The target was an archaeal DUF6884 domain-containing protein: MITIKVALVTACGAKKENTPQPAGKLYKSSRIRHLYRRSKELGLPFYILSAKYGLVNADTVIEPYDKVMTPERAAELLPQVREVIKNFDLIIFYKGGARKEYRELIEKACKETGTRLISFGYGNMGDIRNLDKILEGALYGI

The starting design was an 82-residue minibinder: DEDLSDIEVLDVYMEKDNVVRLTLREKGGKPVTVTLVQDPKKNTFILKAESKISLKMLVVALVVMLQVLRRYLRRKKRRKKQ

Structure prediction before any mutation:
């Protein structure tokens, strides 16, 4: 019997509420709020990749901030992101709305920890042509 | 490269409220059973497989089990409102 631990990940948003609150509610983003609601319904661990905090659990209360994910910042966050990623066997990354720096950071962390990565949203899954549509339908339609 | 049709779903059902059981195989291969154990109250979402499964099989399993779970939860919600 092989156990497969799964987490859902998406990038943070630019617009934020003005007060500290769970990361899943901090961002004024229908994407993040929809994923948060669905993750709670499923019991699926949900993490948000923040330019300030790194990879944080969506339930964690964090403060609003104005930090941008640059290539330099992504490099600074990589160790923290790896430490979270290594606890999972499969990361499901929703790509919608993410700048390339977020996507590349998650890809690098998963490669370095040997964690499997499935990316979806916006129709490009590398070698798996229909998977992003199927996963998007399953996660959004739930 | 796109061919999820090589994956056969032989059986899928809610074993109980928090457990989805799925049996699938790659064309010409042996069946593998995968179980999703999930409990939103305990933040639990765990897949258990009888043996190693390919990434392609894992994706199909996850999609099918989530679709079944969603239909079950929607039906359960509607029945409570009746």
């Amino acid at each position: 019997m092989i156990t497969i631990k799964v987490a859902l990940v998406t990038a943070c948003g630019a617009k934020k509420e003005n007060t500290p609150q769970p990361a899943g509610k901090l961002y004024k983003s229908s994407r993040i709020r929809h994923l948060y609601r669905r993750s709670k319904e499923l019991g699926l661990p949900f993490y948000i990749l923040s330019a300030k905090y790194g990879l944080v659990n969506a339930d964690t209360v964090i403060e609003p901030y104005d930090k941008v994910m640059t290539p330099e910042r992504a490099a600074e966050l990589l160790p923290q992101v790896r430490e979270v990623i290594k606890n999972f066997d499969l990361i499901i990354f929703y790509k919608g709305g993410a700048r390339k720096e977020y996507r590349e950071l998650i890809e690098k962390a998963c490669k370095e920890t040997g964690t499997r990565l499935i990316s979806f949203g916006y129709g490009n899954m590398g070698d798996i042509r229909n998977l992003d549509k199927i996963l998007e339908g399953a996660l959004y339609g739930i | 490269d796109e061919d999820l049709s090589d994956i056969e779903v032989l059986d899928v059902y809610m074993e109980k409220d928090n457990v989805v059981r799925l049996t699938l195989r790659e064309k010409g291969g042996k069946p593998v059973t995968v179980t999703l154990v999930q409990d939103p109250k305990k933040n639990t979402f765990i897949l258990k497989a009888e043996s190693k499964i390919s990434l392609k099989m894992l994706v199909v399993a996850l999609v099918v089990m989530l679709q079944v779970l969603r239909r079950y939860l929607r039906r359960k919600k509607r029945r409570k409102k009746q």

At the site, the binder's fourth strand made backbone hydrogen bonds with target Ile2, Ile4 and Gly43. Its helix covered a hydrophobic surface that included target Leu42, Leu90, Ile118, Leu131, Ile134 and Leu135, with Arg38 and Arg116 nearby.

All structures here were modeled, and every verdict on binding is a prediction from those models, not a measurement. Each variant was built from and compared with the reference, the best design up to that point. Mutations always refer to the binder.

## Variant 1

A49Q changed a strand alanine paired with the backbone of target Ile2, and R70N removed a positive charge near target Arg38. The variant underperformed in silico and was set aside. Asn70 hydrogen-bonded to Arg38, but the binder shifted and Gln49 lost the pairing, which may have outweighed any relief of charge repulsion.

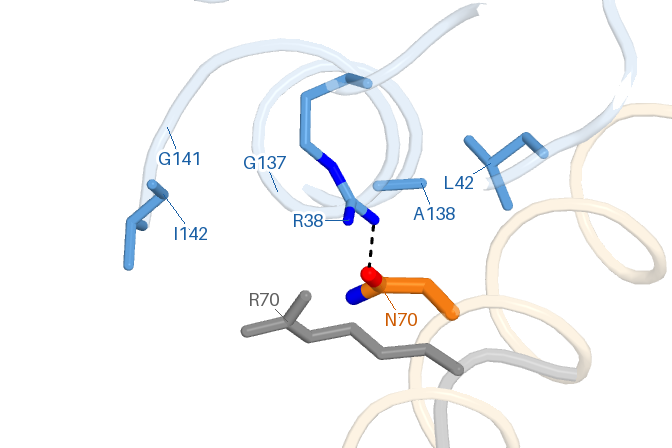
R70N near target Arg38 and Ala138, with the old side chain gray, the new one orange and target residues blue. Only one of the repeated predictions is pictured each time, with dashes for its possible hydrogen bonds; the text goes by what most predictions agree on, which may be fewer bonds.

## Variant 2

P40K, N43Q, F45S and A49P came together. Binder Pro40 had touched target Glu41, Asn43 had grazed Lys40, Phe45 had rested against Val6 and Leu42 through Leu44, and Ala49 had paired with Ile2. This was a far poorer predicted binder, with no reliable placement. Serine offers little hydrophobic surface and proline lacks a backbone NH, so either could have undermined the strand.

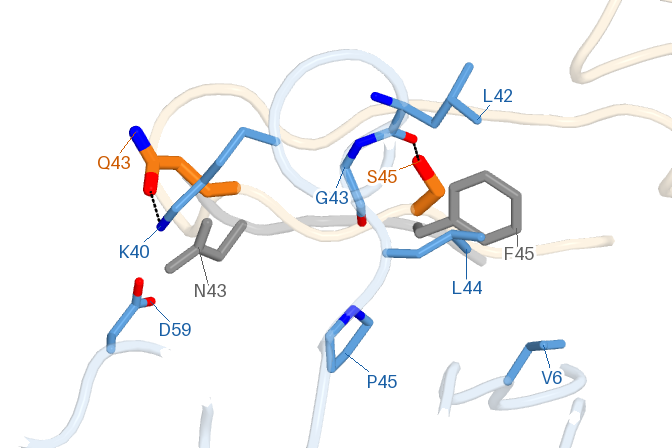
F45S and N43Q beside target Val6, Lys40, Leu42 and Leu44.

## Variant 3

E2D changed a residue without steady contact, while L47F, L55R and L66A replaced leucines lying against target Ile4 and Val6, Arg116 and Ile118, and Leu42, respectively. The set was expected to reduce affinity sharply, and the complex could not be modeled with confidence. Placing arginine near target Arg116 while disturbing hydrophobic packing was a plausible cause.

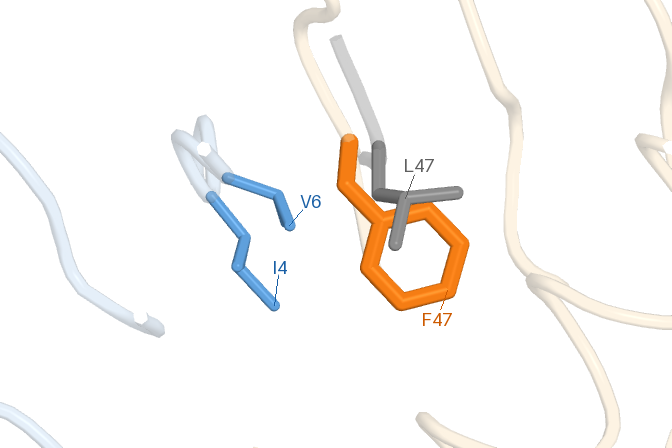
L47F with target Ile4 and Val6.

## Variant 4

Q38V altered a glutamine at the fringe of the site. L58Q replaced a helix leucine against target Ile4 and Leu90, and L66Q and L69H replaced those against Leu42. By the score, the variant was far inferior. No dependable pose emerged, probably because polar side chains are costly to bury against hydrophobic ones.

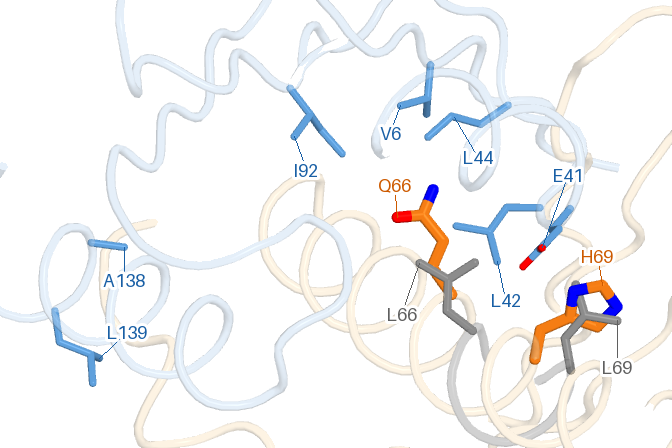
L66Q and L69H around target Leu42, Leu44 and Leu139.

## Variant 5

F45H changed the ring lying against target Val6, Leu42 and Leu44, and R70A removed the charge near Arg38. The pair underperformed badly in silico. His45 hydrogen-bonded to the backbone of target Leu42 and Gly43 but no longer reached Val6, and Ala70 made little contact. The new bonds apparently did not repay the lost packing.

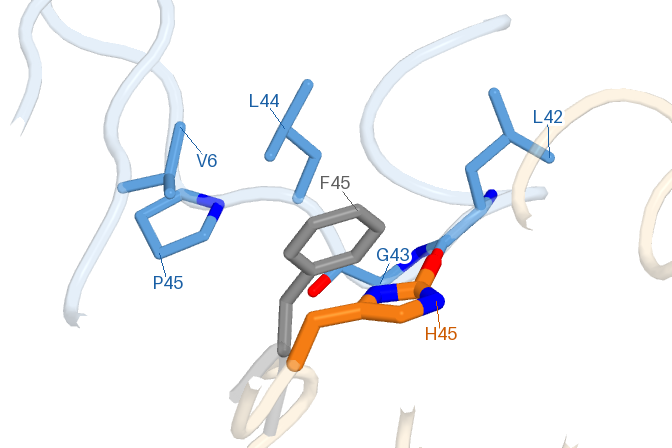
F45H among target Val6, Leu42, Gly43 and Leu44.

## Variant 6

L47M and A49R changed the strand residues paired with target Ile4 and Ile2. The result was a much poorer predicted binder whose position was uncertain. Methionine is a mild substitute for leucine, so suspicion fell on the long, charged arginine, though neither was tested alone.

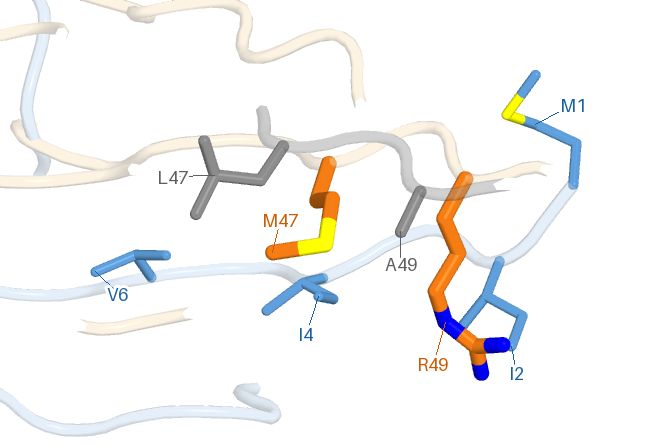
L47M and A49R by target Ile2, Ile4 and Val6, with the variant superimposed on the reference.

## Variant 7

I46V shortened a side chain that only brushed target Thr3 and Ile4, and L58K replaced the leucine against Ile4 and Leu90. A large drop in affinity was expected, and no convincing complex formed in the model. As with glutamine earlier, a polar group at binder position 58 likely suited its greasy surroundings poorly.

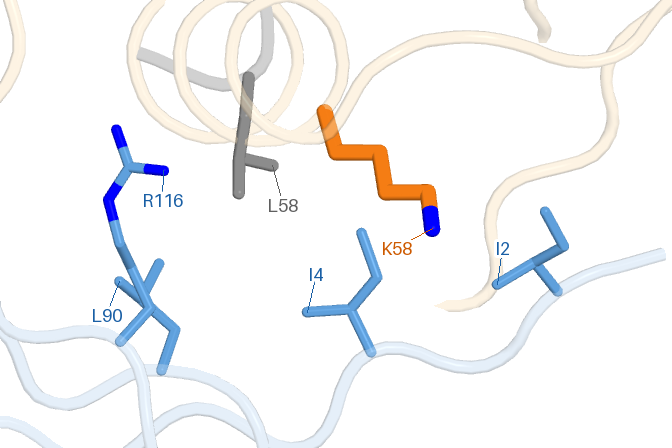
L58K facing target Ile4, Leu90 and Arg116.

## Variant 8

L4F enlarged a loop residue touching target Leu131, and S51L enlarged one that skimmed Ile2. This variant was far inferior by the score and could not be placed reliably. The contacts did not explain why.

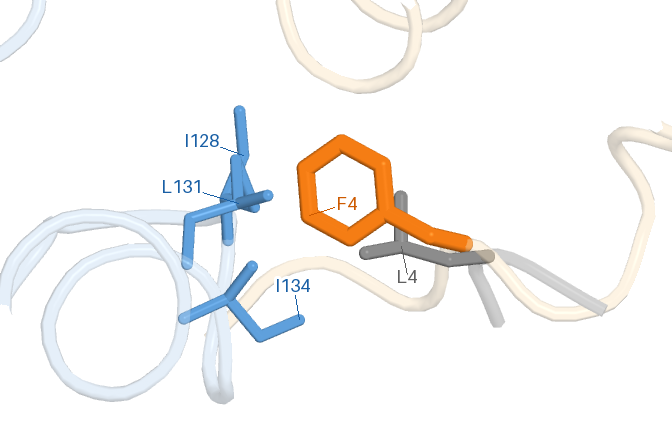
L4F near target Ile128, Leu131 and Ile134, overlaid on the reference pose.

## Variant 9

L4Y replaced that same leucine beside target Leu131, and N43Q lengthened a residue grazing target Lys40, Gly43 and Asp59. The variant outperformed the starting design in silico and became the reference. Tyr4 kept the Leu131 contact, and Gln43 remained peripheral. Elsewhere, binder Gln67 met target Ile134 and Lys77 formed a salt bridge with Glu41. The gain may thus have been indirect, and neither mutation could be credited alone.

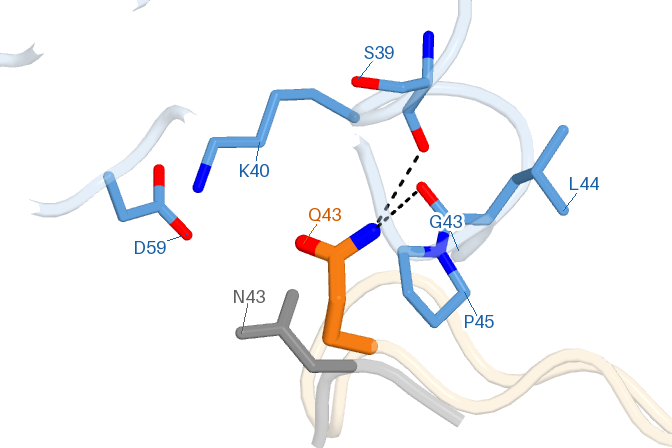
N43Q next to target Lys40, Gly43, Pro45 and Asp59.

## Variant 10

E2D and S51G altered residues with faint contacts to target Ile128 and Ile2. Y4K replaced the tyrosine on Leu131, and L62G removed the side chain against Ile92. Together they were expected to reduce affinity greatly, and the pose was unresolved. Lysine is a poor partner for leucine, and glycine may have destabilized the helix.

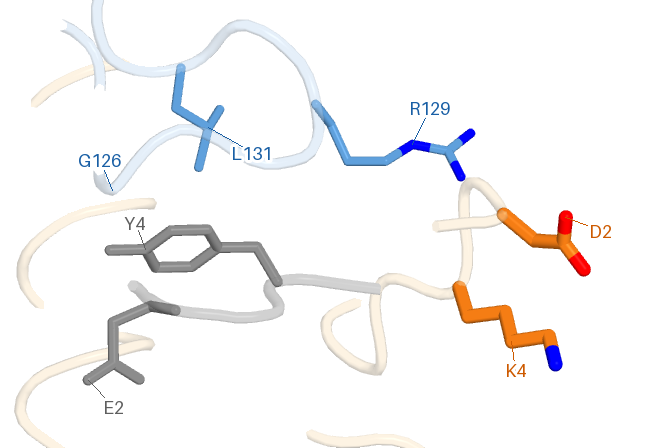
Y4K and E2D near target Gly126, Arg129 and Leu131, shown in the reference pose.

## Variant 11

K41E reversed a charge that had no steady contact, and F45M replaced the ring against target Val6, Leu42 and Leu44. The variant underperformed in silico. Met45 made a backbone hydrogen bond with Val6, but its packing was limited to Leu42 and Leu44, and the salt bridge to target Glu41 disappeared. A flexible chain probably filled this space less well than the ring.

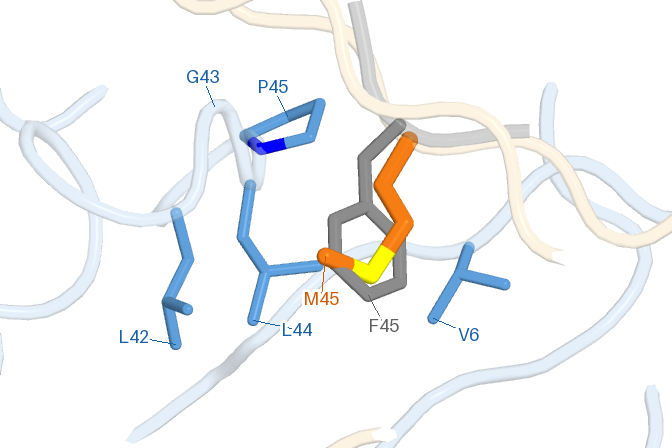
F45M with target Val6, Leu42 and Leu44.

## Variant 12

F45L changed the same ring, and S54K changed a serine just within reach of target Arg116. This made a poorer predicted binder. Leu45 paired with the backbone of target Gly43 and touched Leu44 but gave up packing against Val6 and Leu42, while Lys54 added little. Hydrophobicity alone seemed insufficient at position 45.

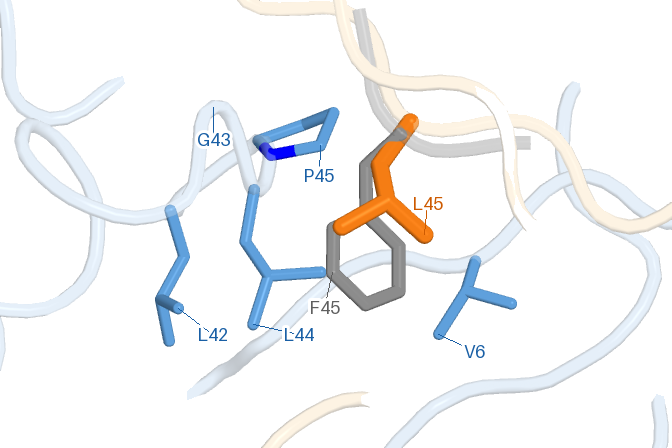
F45L beside target Val6, Leu42, Gly43 and Leu44.

## Variant 13

E2I, Q38F and Q43F made peripheral residues hydrophobic, the first near target Ile128 and the others near Gly43. V59L enlarged a helix residue against Ile118. The combination was far inferior by the score, with no trustworthy pose. Crowding was possible, but no single cause could be identified.

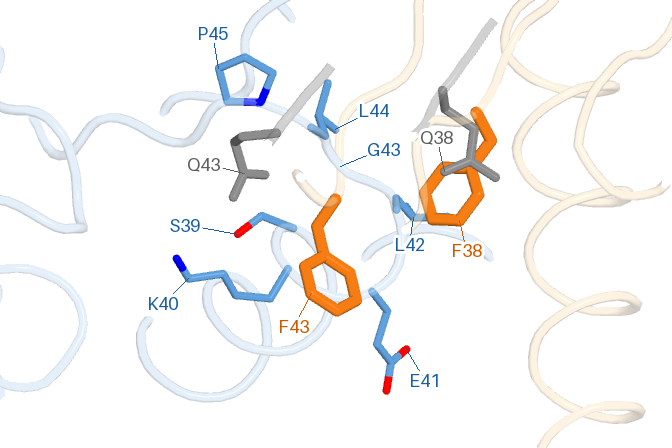
Q43F and Q38F along target Ser39 through Pro45, superimposed on the reference.

## Variant 14

D3E changed a residue with no steady contact, K48L one on target Met1, L66F one on Leu42 and Leu139, and Q67A one on Ile134. The variant performed about equally in silico, so the reference stayed. Phe66 also reached target Leu44, Ile92, Leu135 and Ala138, and Leu48 added Thr3, but Ala67 lost Ile134. There appeared to be room for a ring at 66, with gains and losses perhaps canceling.

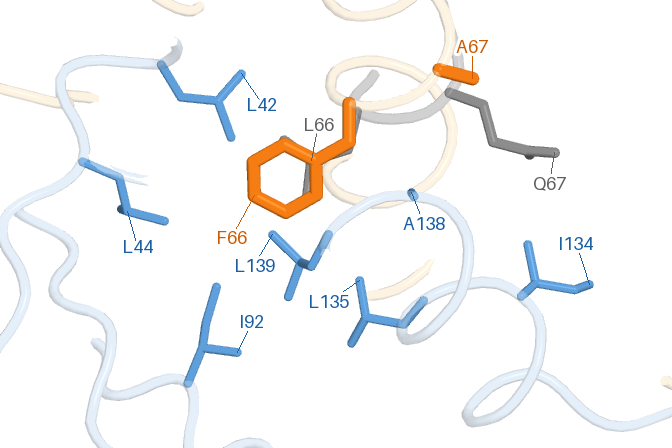
L66F and Q67A among target Leu42, Ile92, Ile134 and Leu139.

## Variant 15

F45Q replaced the ring by target Val6 and Leu44, K48M the lysine on Met1, S54Y the serine near Arg116, and L62W the leucine on Ile92. A steep loss of affinity was expected. Trp62 spread to target Val6 and Leu44, but Gln45 made only glancing contacts and binder Leu58 left Leu90. Tryptophan may have displaced its neighbors while glutamine failed to replace the ring.

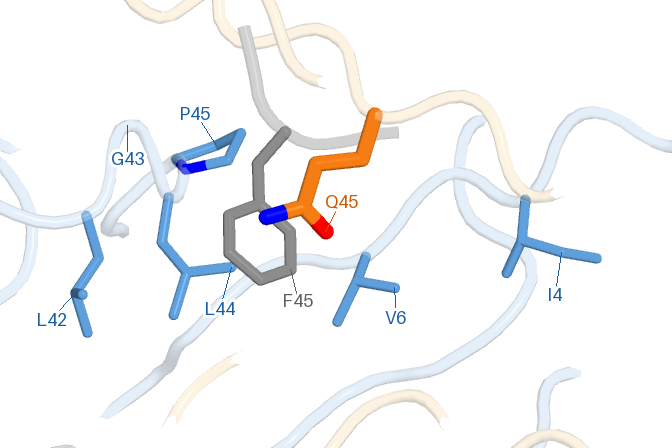
F45Q near target Ile4, Val6, Leu42 and Leu44.

## Variant 16

L47F, L62Y and L69F put rings in place of leucines touching target Ile4 and Val6, Ile92, and Leu42, respectively. K48R changed the lysine on Met1. The variant underperformed by a wide margin in silico. The binder shifted, Phe47 paired with target Ile2 instead of Ile4, and Tyr62 lay against Val6, which Phe45 lost. The extra bulk probably pushed the strand out of register.

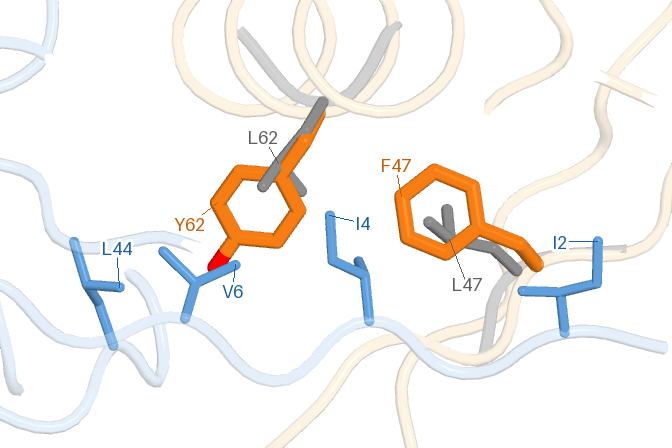
L47F and L62Y by target Ile2, Ile4, Val6 and Leu44, with the reference laid onto the variant's pose.

## Variant 17

D1N changed the residue against target Gly126, Q38V one grazing Leu42, L47M the leucine on Ile4 and Val6, and L62A the leucine on Ile92. This was a better predicted binder and became the reference. Met47 kept its pairing and packing with Ile4, whereas Ala62 only brushed Leu90. Binder Glu2 gained a salt bridge and Tyr4 a hydrogen bond with target Arg116, as Ile53 and Leu55 let go of it. A small, helix-favoring alanine may have let the binder settle differently, although no mutation was isolated.

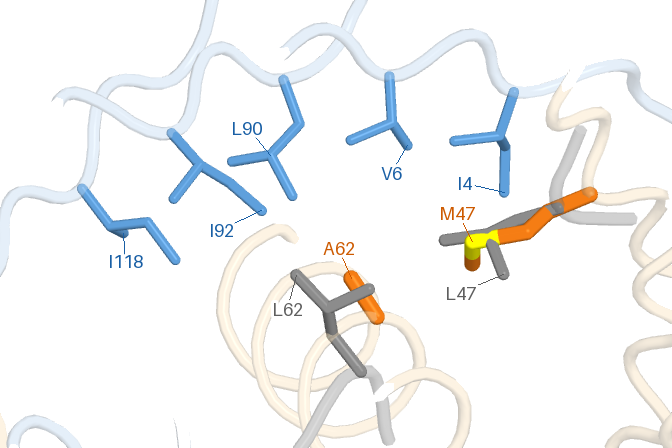
L47M and L62A with target Ile4, Val6, Leu90 and Ile92.

## Variant 18

E26R changed a residue without steady contact, M47L restored leucine against target Ile4, K48T replaced a lysine skimming Met1, and V63A trimmed a valine against Leu131, Ile134 and Leu135. By the score, the variant was inferior. Leu47 regained target Val6 and Thr48 touched Met1, but Ala63 held only Leu135. Thinner helix packing was a likely contributor.

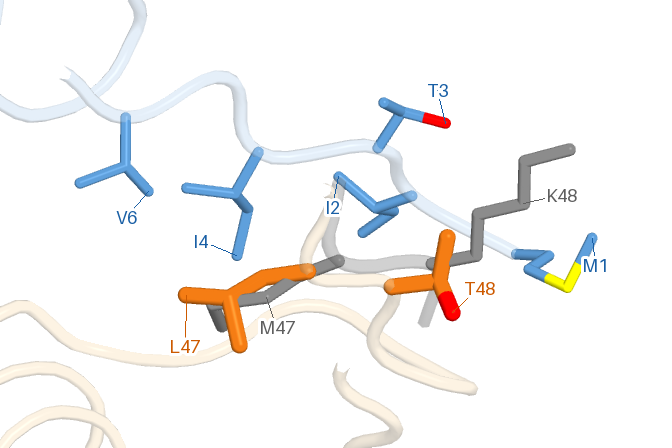
M47L and K48T along target Met1 through Ile4 and Val6.

## What the predictions favor

The best design was variant 17, which carried D1N, L4Y, Q38V, N43Q, L47M and L62A: NEDYSDIEVLDVYMEKDNVVRLTLREKGGKPVTVTLVVDPKKQTFIMKAESKISLKMLVVAAVVMLQVLRRYLRRKKRRKKQ

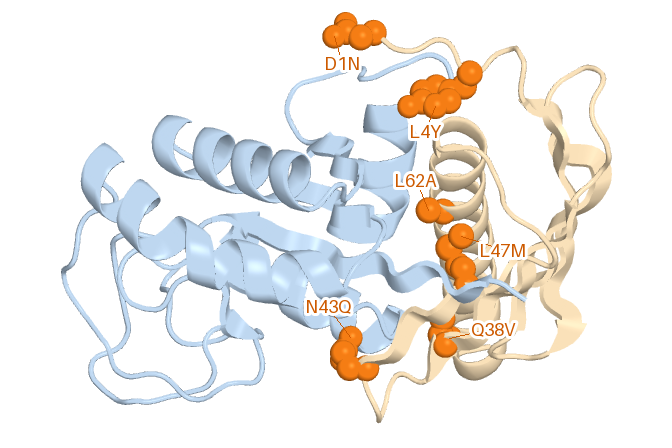
The final complex, with the target pale blue, the binder pale orange and side chains that differ from the start as orange spheres.

Because mutations came in groups, the lessons for single positions remain inferences. The predictions favored a binder strand paired with target Ile2, Ile4 and Gly43, with phenylalanine at 45 against Val6 and Leu44, methionine or leucine at 47, and alanine at 49. Every variant that replaced Phe45 or Ala49 fared worse.

On the binder's helix, they favored hydrophobic residues: Leu58 against target Ile4, Val59 against Ile118, Val63 against Leu131, Ile134 and Leu135, leucine or phenylalanine at 66 against Leu139, and Leu69 against Leu42. Position 62 accepted alanine or leucine. At the rim, binder Glu2 and Tyr4 engaged target Arg116, Gln43 hydrogen-bonded to the backbone of Ser39 and Leu44, and Lys77 paired with Glu41. Variants that removed binder Arg70 brought no gain, despite its closeness to target Arg38.

The models argued against polar or charged residues on the helix's hydrophobic face, proline in the pairing strand, glycine at 62, and bulky rings at 47 or 62.